# Substitutions in a minibinder against a Streptomyces toxin glutamine deamidase domain

The target is a toxin glutamine deamidase domain-containing protein from Streptomyces.

Target sequence: MKYGDELADAKQAATGAADAPKDWSDLARSTDHVSEKAIHADSVDAKAAQEFLDDQYPWLKDVNNTGAHGYTNNCSHNVDAVNRNLDGENVSAAPRHQPDHVPPEALGLKDRPKGHYDMVKSYDDIIRDLQSRGEGSRSVVYVSRPNGTAHVFNAVNTSHGVVFLDGQSGTLGALEKNVSSIGHIPYRDGVK

Starting binder sequence: MDPDEEAKQRLTYEEAEEIAEELFNEGVDHAEWVEKDENGEPVYVIRVYGDVELFRELLAALR

The predicted pose of the binder on its target:
Amino acid sequence: MKYGDELADAKQAATGAADAPKDWSDLARSTDHVSEKAIHADSVDAKAAQEFLDDQYPWLKDVNNTGAHGYTNNCSHNVDAVNRNLDGENVSAAPRHQPDHVPPEALGLKDRPKGHYDMVKSYDDIIRDLQSRGEGSRSVVYVSRPNGTAHVFNAVNTSHGVVFLDGQSGTLGALEKNVSSIGHIPYRDGVK
Amino acid sequence: MDPDEEAKQRLTYEEAEEIAEELFNEGVDHAEWVEKDENGEPVYVIRVYGDVELFRELLAALR
């Protein structure tokens, strides 16, 4: 349905920034280790990150019982809880009962492709892959560290760009430089 | 797409711990999360994606 007159249309366009949904498309900057623009802990200053999360993902701070017993090594359950919150469910992460490693079976994602994480050369590969799958595409990011630990968190391609979310910390995902491997499981295509 | 009405159970912390351990050891795909009841108290939820019979057997053994 069109507006009733041309003045209303011109007024809407002229004041769009003041009355329109926030446009976070220019929030992130490139970094020396991630050249593609994306919203992650290293590409956004802390204050801007918190404003963004409060606006777009106000539930993220409540996903994990951070610091409690069983909730300091439950990254796979946080991946599931973040994914469910992205779908509008109001849930939090379960504690981890046997945290040996993060096999794909521990992710709890109904629609994941069968198989293992797709190993990639860099975070840029993940960003480009999600972009190629369209807006709304999602994946689980996997990293392994030189000390033998691993971590998983969420990535989603949005109208603001690719966003990395870490439910375990309740923050934007950190794209660590000092890792032994990087991989992901793209589990949902978006709209191209 | 096919709504495989997967068994979903609301559990105590202790029930969820035992059942999740067995499901993981048996390689049964499942999800585990926490919801709040009407009083704001945590309820632990497990949902299996297949092998509903094993899930039901595990639950029966605990209760």

All structures here are computed, and every statement about binding is a prediction drawn from a modeled interface, not a measurement.

## Step 1: p.Glu21Gln, p.Ala31Gly, p.Val34Ala

Binder Glu21, in the helix, rests on target Gln98. In the binder's second strand, Ala31 meets target Gly108, while Val34 contacts target Ala94 and forms a backbone hydrogen bond with Ser92.

Predicted affinity is lower, so the starting design remains the running best. Gln21 has no stable partner, Gly31 only grazes the target, and Ala34 keeps the backbone bond but loses target Ala94. Reduced packing probably contributes.

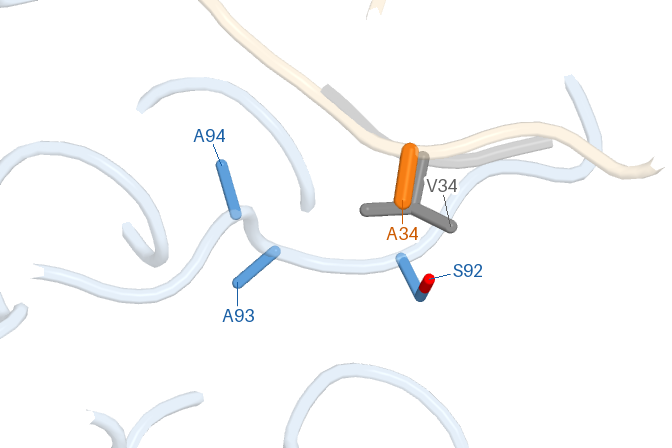
The p.Val34Ala substitution beside target Ser92, Ala93 and Ala94, with the old side chain gray, the new one orange and target residues blue. Throughout, dashed lines are the polar contacts of just the one model drawn; the text follows the consensus of the predictions, so the two can differ.

## Step 2: p.Asp29Trp, p.Glu32Leu, p.Trp33Gln

Binder Asp29, in a loop, forms a salt bridge with target Arg112. Glu32 contacts target Ala94 and hydrogen-bonds to His97, and Trp33 lies against target Arg84 and Val91.

Predicted affinity falls sharply, and the variant is dropped. No reliable binding pose emerges, although losing the broad tryptophan ring at position 33 is a plausible cause.

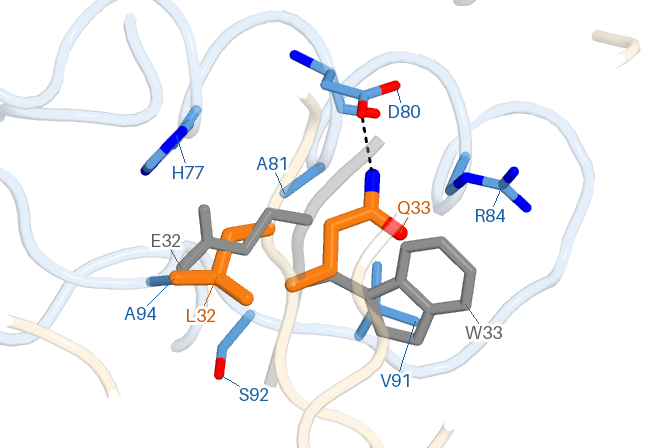
The p.Trp33Gln and p.Glu32Leu substitutions near target His77, Asp80, Arg84, Val91 and Ala94.

## Step 3: p.Phe24Trp, p.Glu35Pro, p.Tyr44Lys

Binder Phe24, in the helix, touches target Pro103. Glu35 brushes target Val91, and Tyr44, in the third strand, rests on target Pro95.

The variant has much lower predicted affinity and is discarded. Its placement is uncertain. Proline lacks a backbone amide hydrogen and may disturb the strand, but its effect is not isolated.

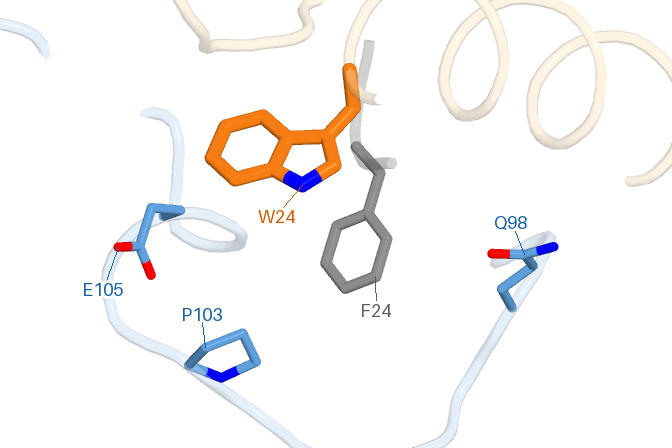
The p.Phe24Trp substitution, overlaid on the earlier pose, with target Gln98, Pro103 and Glu105.

## Step 4: p.Tyr13Trp, p.Glu17Asn, p.Val34Thr

In the binder's helix, Tyr13 lies against target Pro95 and His97, and Glu17 also meets that histidine. Val34 adjoins target Ser92 and Ala94.

Predicted affinity is far lower, leaving the starting design in place. No dependable pose is found. Changing both helix contacts with target His97 may unsettle that end of the interface.

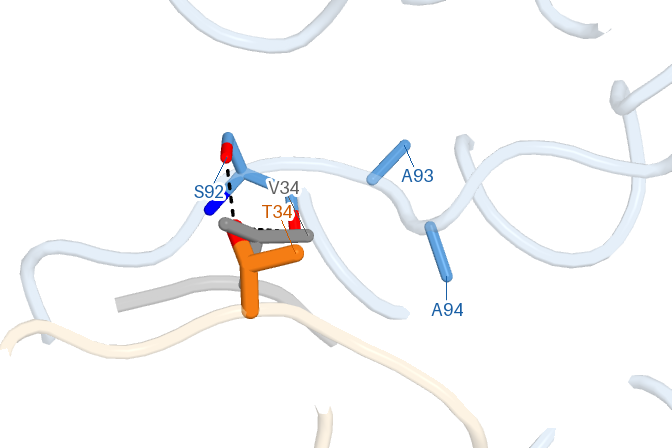
The p.Val34Thr substitution beside target Ser92, Ala93 and Ala94.

## Step 5: p.Asp29Trp, p.Glu32Asn, p.Tyr49Asp

Binder Asp29 pairs with target Arg112, and Glu32 meets target Ala94 and His97. Tyr49, in the third strand, hydrogen-bonds to target Arg84 and leans on Lys110.

Predicted affinity is higher, and all three substitutions enter the running best. Trp29 covers target Gly108 and Arg112, Asp49 takes over the salt bridge to that arginine, and Asn32 contacts target His77. Binder Glu17 gains hydrogen bonds to target His97, while Phe24 leaves target Pro103. Adding aromatic packing while retaining a charge pair may explain the gain. Since p.Asp29Trp also appears in step 2, its company evidently matters.

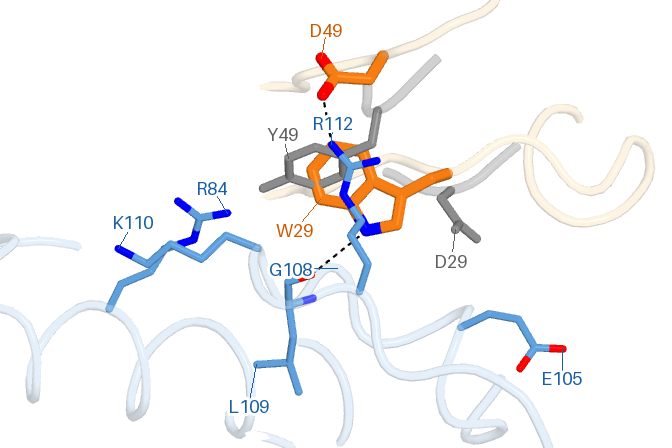
The p.Asp29Trp and p.Tyr49Asp substitutions near target Arg84, Gly108, Lys110 and Arg112.

## Step 6: p.Glu17Tyr, p.Ala31Arg, p.Glu35Gln

Binder Glu17 now hydrogen-bonds to target His97, including its backbone. Ala31 touches target Gly108, and Glu35 skims target Val91.

A large drop in predicted affinity leaves the step 5 design as the running best. Tyr17 lies along target Pro95, Arg96 and His97 without those hydrogen bonds, and Gln35 stays peripheral. Arg31 forms a salt bridge with target Asp80 but approaches the like-charged Arg84, while binder Trp29 loses target Gly108 and Arg112. These costs probably outweigh the new bridge.

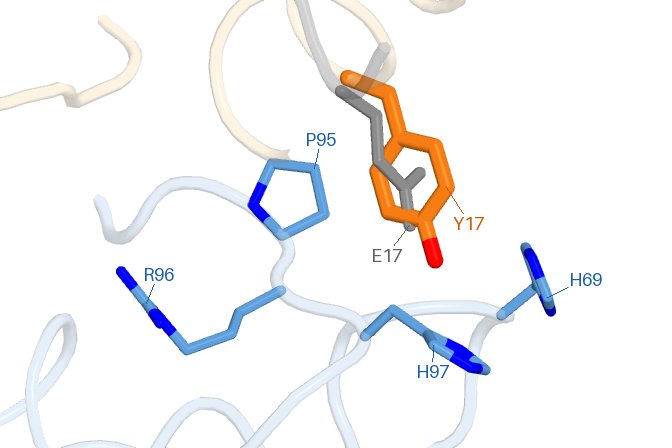
The p.Glu17Tyr substitution, with the old binder overlaid on the new pose, near target Pro95, Arg96 and His97.

## Step 7: p.Trp29Phe, p.Ala31Gly, p.Tyr44Trp

Binder Trp29 covers target Gly108 and Arg112, and Ala31 shares that glycine. Tyr44 is the strand residue that meets target Pro95 in the starting design.

Predicted affinity is much lower, and nothing is retained. The binder cannot be placed reliably. Glycine at position 31, also present in step 1, may make the strand too flexible.

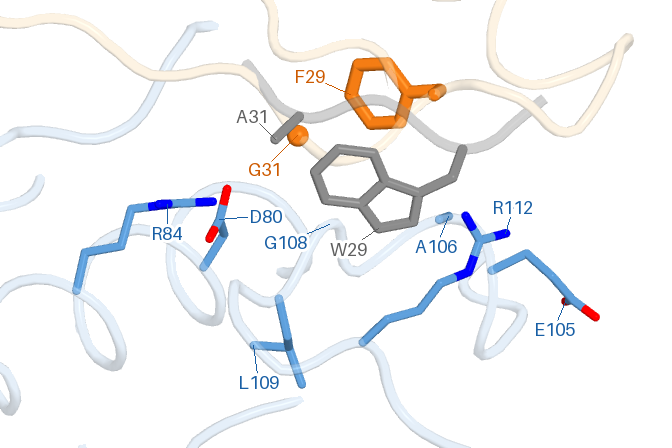
The p.Trp29Phe and p.Ala31Gly substitutions near target Asp80, Arg84, Gly108 and Arg112.

## Step 8: p.Tyr13Arg, p.Glu17Val, p.Phe24Met

Along the binder's helix, Tyr13 meets target Pro95 and His97, Glu17 bonds to the same histidine, and Phe24 now touches target His101 and Ala106.

This combination is set aside with far lower predicted affinity. It yields no trustworthy pose, perhaps because two rings and a hydrogen-bond acceptor disappear from one helix face.

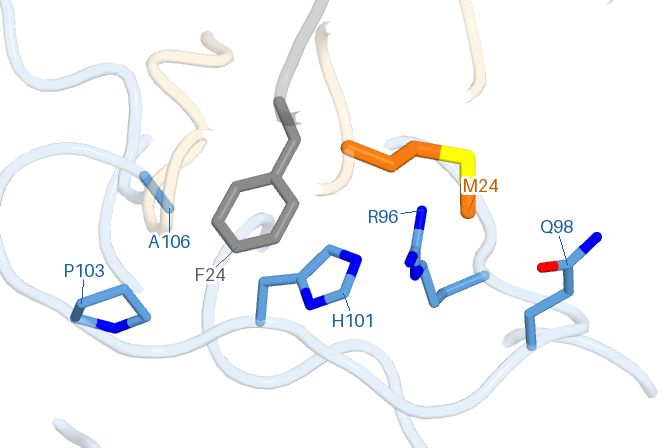
The p.Phe24Met substitution, overlaid on the earlier pose, near target Arg96, His101, Pro103 and Ala106.

## Step 9: p.Glu17Asn, p.Asn32Glu, p.Glu35Lys

Binder Glu17 bonds to target His97, Asn32 rests on target His77, and Glu35 has little contact.

The running best stands, as predicted affinity drops steeply. The variant's pose is unresolved. Asparagine at position 17 is shorter than glutamate and uncharged, so it may not sustain the same bonds.

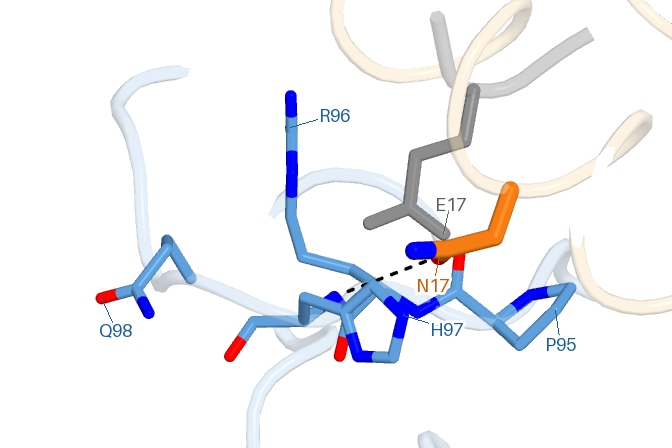
The p.Glu17Asn substitution beside target Pro95, Arg96, His97 and Gln98.

## Step 10: p.Tyr13Lys, p.Glu17Val, p.Glu35Ile

Binder Tyr13 and Glu17 both engage target His97, with the tyrosine also on target Pro95. Glu35 sits at the margin, by target Val91.

Predicted affinity is far lower, and the substitutions are abandoned. No credible pose is obtained. Valine's side chain cannot hydrogen-bond and lysine offers no ring, which may leave the target's histidine poorly held.

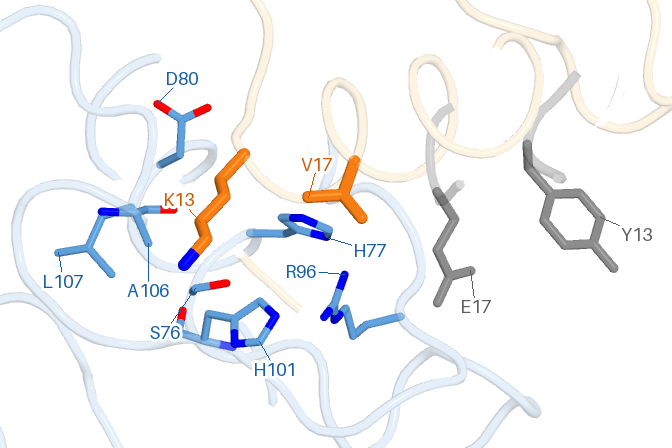
The p.Glu17Val and p.Tyr13Lys substitutions, overlaid on the earlier pose, with target His77, Asp80, Arg96 and His101.

## Step 11: p.Glu21Gln, p.Trp33Leu, p.Val34His

Binder Glu21 now forms a salt bridge with target Arg96 and hydrogen-bonds to His101. Trp33 covers target Arg84 and Val91, and the Val34 backbone pairs with target Ser92.

With much lower predicted affinity, the variant is not kept. Its binding mode is uncertain, but neutralizing position 21 and shrinking position 33 could each contribute.

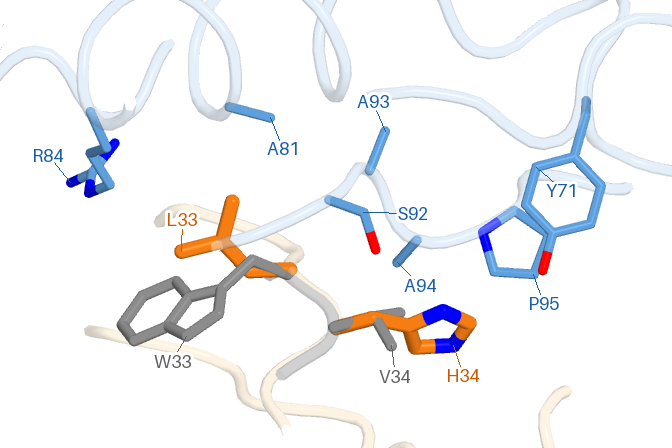
The p.Val34His and p.Trp33Leu substitutions near target Arg84, Ser92, Ala94 and Pro95.

## Step 12: p.Glu17Gln, p.Phe24Lys, p.Asp49Arg

Binder Glu17 bonds to target His97, Phe24 touches target His101 and Ala106, and Asp49 pairs with target Arg112.

Predicted affinity is lower by a wide margin, so the running best is unchanged. Gln17 touches target Pro95 and His97 without hydrogen bonds. Lys24 forms a salt bridge with target Asp100 but sits near the positive Arg96. Arg49 bonds to the backbone of target Lys110, and both it and Trp29 lose target Arg112. Added positive charge probably suits these basic surroundings poorly.

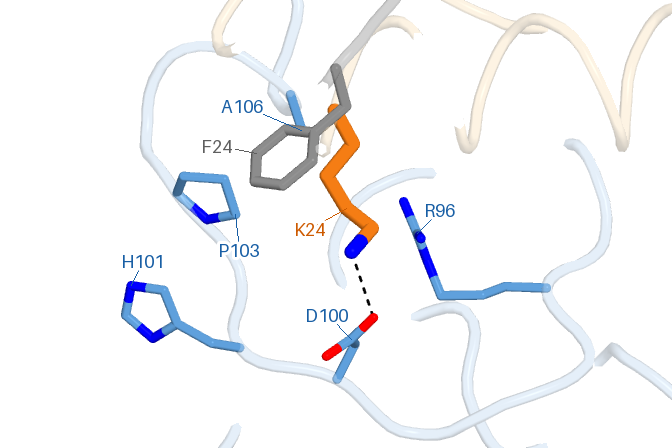
The p.Phe24Lys substitution near target Arg96, Asp100, His101 and Pro103.

## Step 13: p.Phe24Tyr, p.His30Tyr, p.Asp49Tyr

Binder Phe24 rests on target His101 and Ala106. His30, in the second strand, grazes target Gly108, and Asp49 pairs with target Arg112.

Predicted affinity is essentially unchanged, and the step 5 design is retained. In a shifted pose, Tyr24 meets target Gln98 and Asp100, Tyr30 makes only light contact, and Tyr49 covers target Pro103, Glu105 and Ala106. Trp29 also gains packing, but Glu21 loses its salt bridge and Tyr13 leaves target Pro95. Gains and losses appear to cancel.

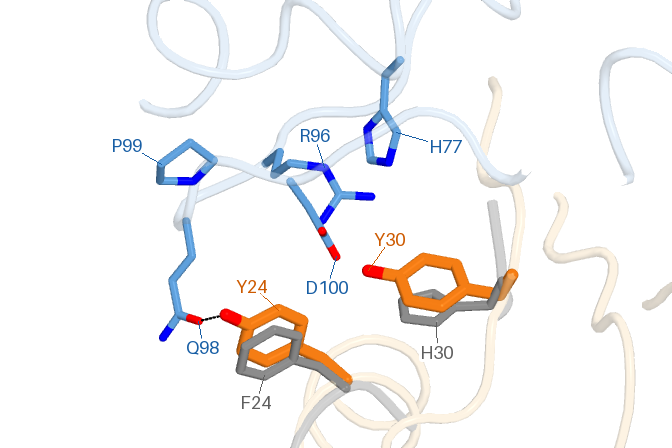
The p.Phe24Tyr and p.His30Tyr substitutions, with the old binder overlaid on the new pose, near target His77, Arg96, Gln98 and Asp100.

## Step 14: p.Phe24Tyr, p.Trp29Tyr, p.His30Trp

Binder Phe24 contacts target His101 and Ala106, Trp29 lies on target Gly108 and Arg112, and His30 lightly touches that glycine.

Far lower predicted affinity excludes this variant. No pose is firm enough to explain why. Because step 13 accommodates Tyr24, crowding by Trp30 or the combination itself may be responsible.

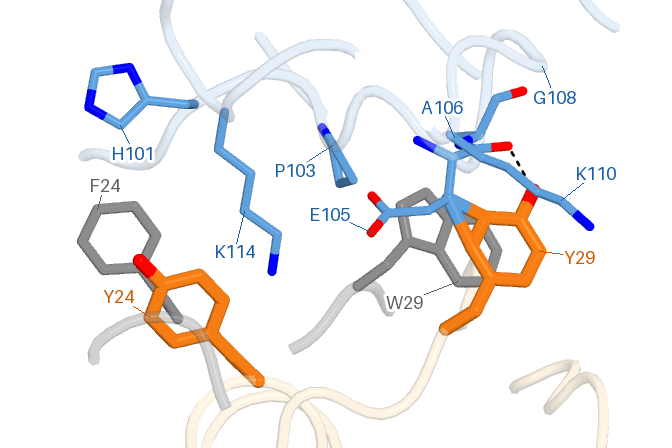
The p.Trp29Tyr and p.Phe24Tyr substitutions near target His101, Pro103, Glu105 and Gly108.

## Step 15: p.Tyr13Leu, p.Glu21Asp, p.Asp49Leu

Binder Tyr13 spans target Pro95 and His97, Glu21 engages target Arg96 and His101, and Asp49 pairs with target Arg112.

Predicted affinity is lower, and the running best stays. Leu13 keeps only target Pro95, Asp21 just brushes target Gln98, and Leu49 grazes target Gly108. The lost salt bridges probably matter, and Asp21 suggests that negative charge needs sufficient reach.

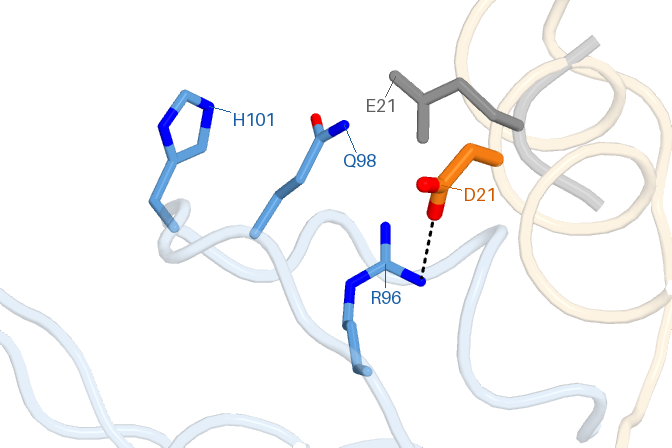
The p.Glu21Asp substitution beside target Arg96, Gln98 and His101.

## Step 16: p.Trp29Tyr, p.Ala31Ser, p.Asp49Tyr

Binder Trp29 and Ala31 both touch target Gly108, while Trp29 and Asp49 share target Arg112.

Predicted affinity is higher, making this variant the running best. The pose shifts, and Tyr29 lies against target Glu105 and Arg112. Ser31 hydrogen-bonds to target Asp80 and Arg84, while Tyr49 regains its original contacts with target Arg84 and Lys110. Binder Glu6 gains a salt bridge to that lysine, although Tyr44 leaves target Pro95 and Glu17 loses its bond to the target His97 backbone. Serine's small hydroxyl can both donate and accept hydrogen bonds, which plausibly suits its oppositely charged partners, but no substitution is tested alone.

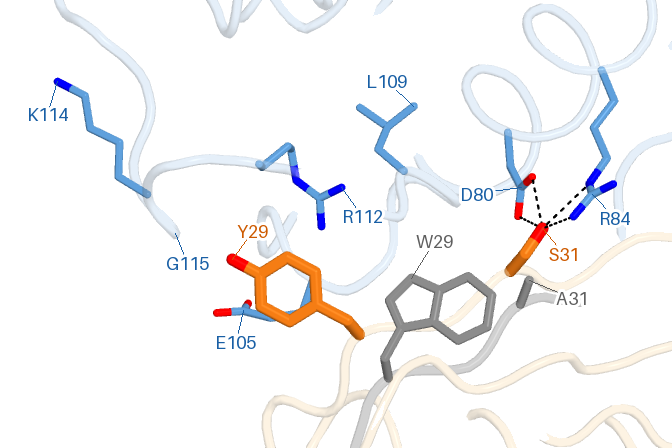
The p.Trp29Tyr and p.Ala31Ser substitutions near target Asp80, Arg84, Glu105 and Arg112.

## The resulting design

The step 16 design is the best overall, with a confidently modeled interface and much higher predicted affinity than the start. Its net substitutions are p.Asp29Tyr, p.Ala31Ser and p.Glu32Asn.

Final binder sequence: MDPDEEAKQRLTYEEAEEIAEELFNEGVYHSNWVEKDENGEPVYVIRVYGDVELFRELLAALR

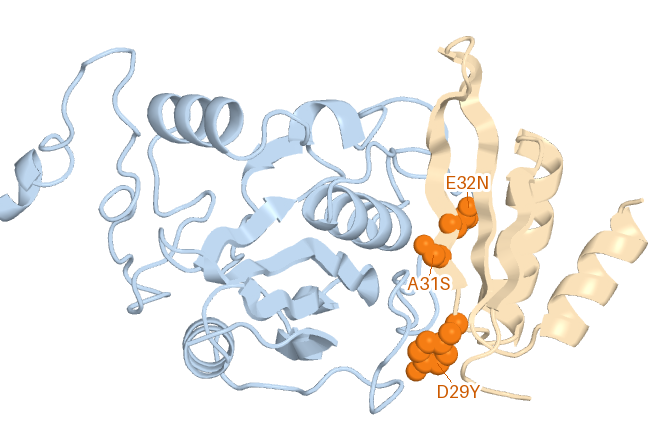
The whole final complex, with the target pale blue, the binder pale orange and side chains that differ from the start as orange spheres.

## What the target wants from a binder

These preferences are inferred from grouped substitutions. On the binder's helix, the predictions favor Tyr13 against target Pro95 and His97, Glu17 bonded to that histidine, and Glu21 reaching target Arg96. Every variant altering one of these three has lower predicted affinity. Position 24 favors a ring such as phenylalanine, near target Pro103 and Ala106.

In the loop and second strand, the predictions favor tyrosine or tryptophan at binder position 29 against target Arg112, depending on accompanying substitutions. They also favor small, polar Ser31 at target Asp80 and Arg84, Asn32 on target His77, and broad Trp33 over target Arg84 and Val91. Backbone hydrogen bonds join binder His30 to target Glu105 and Gly108, and binder Val34 to target Ser92. Binder position 49 suits a polar partner for a target arginine, either tyrosine or aspartate, while binder Glu6 complements target Lys110.

The predictions disfavor new positive charges near the target's arginines, glycine at binder position 31, smaller side chains at 33, and shortened or neutralized glutamates at 17 and 21. Variants replacing binder Glu35 also fare poorly, although its slight contact does not explain why.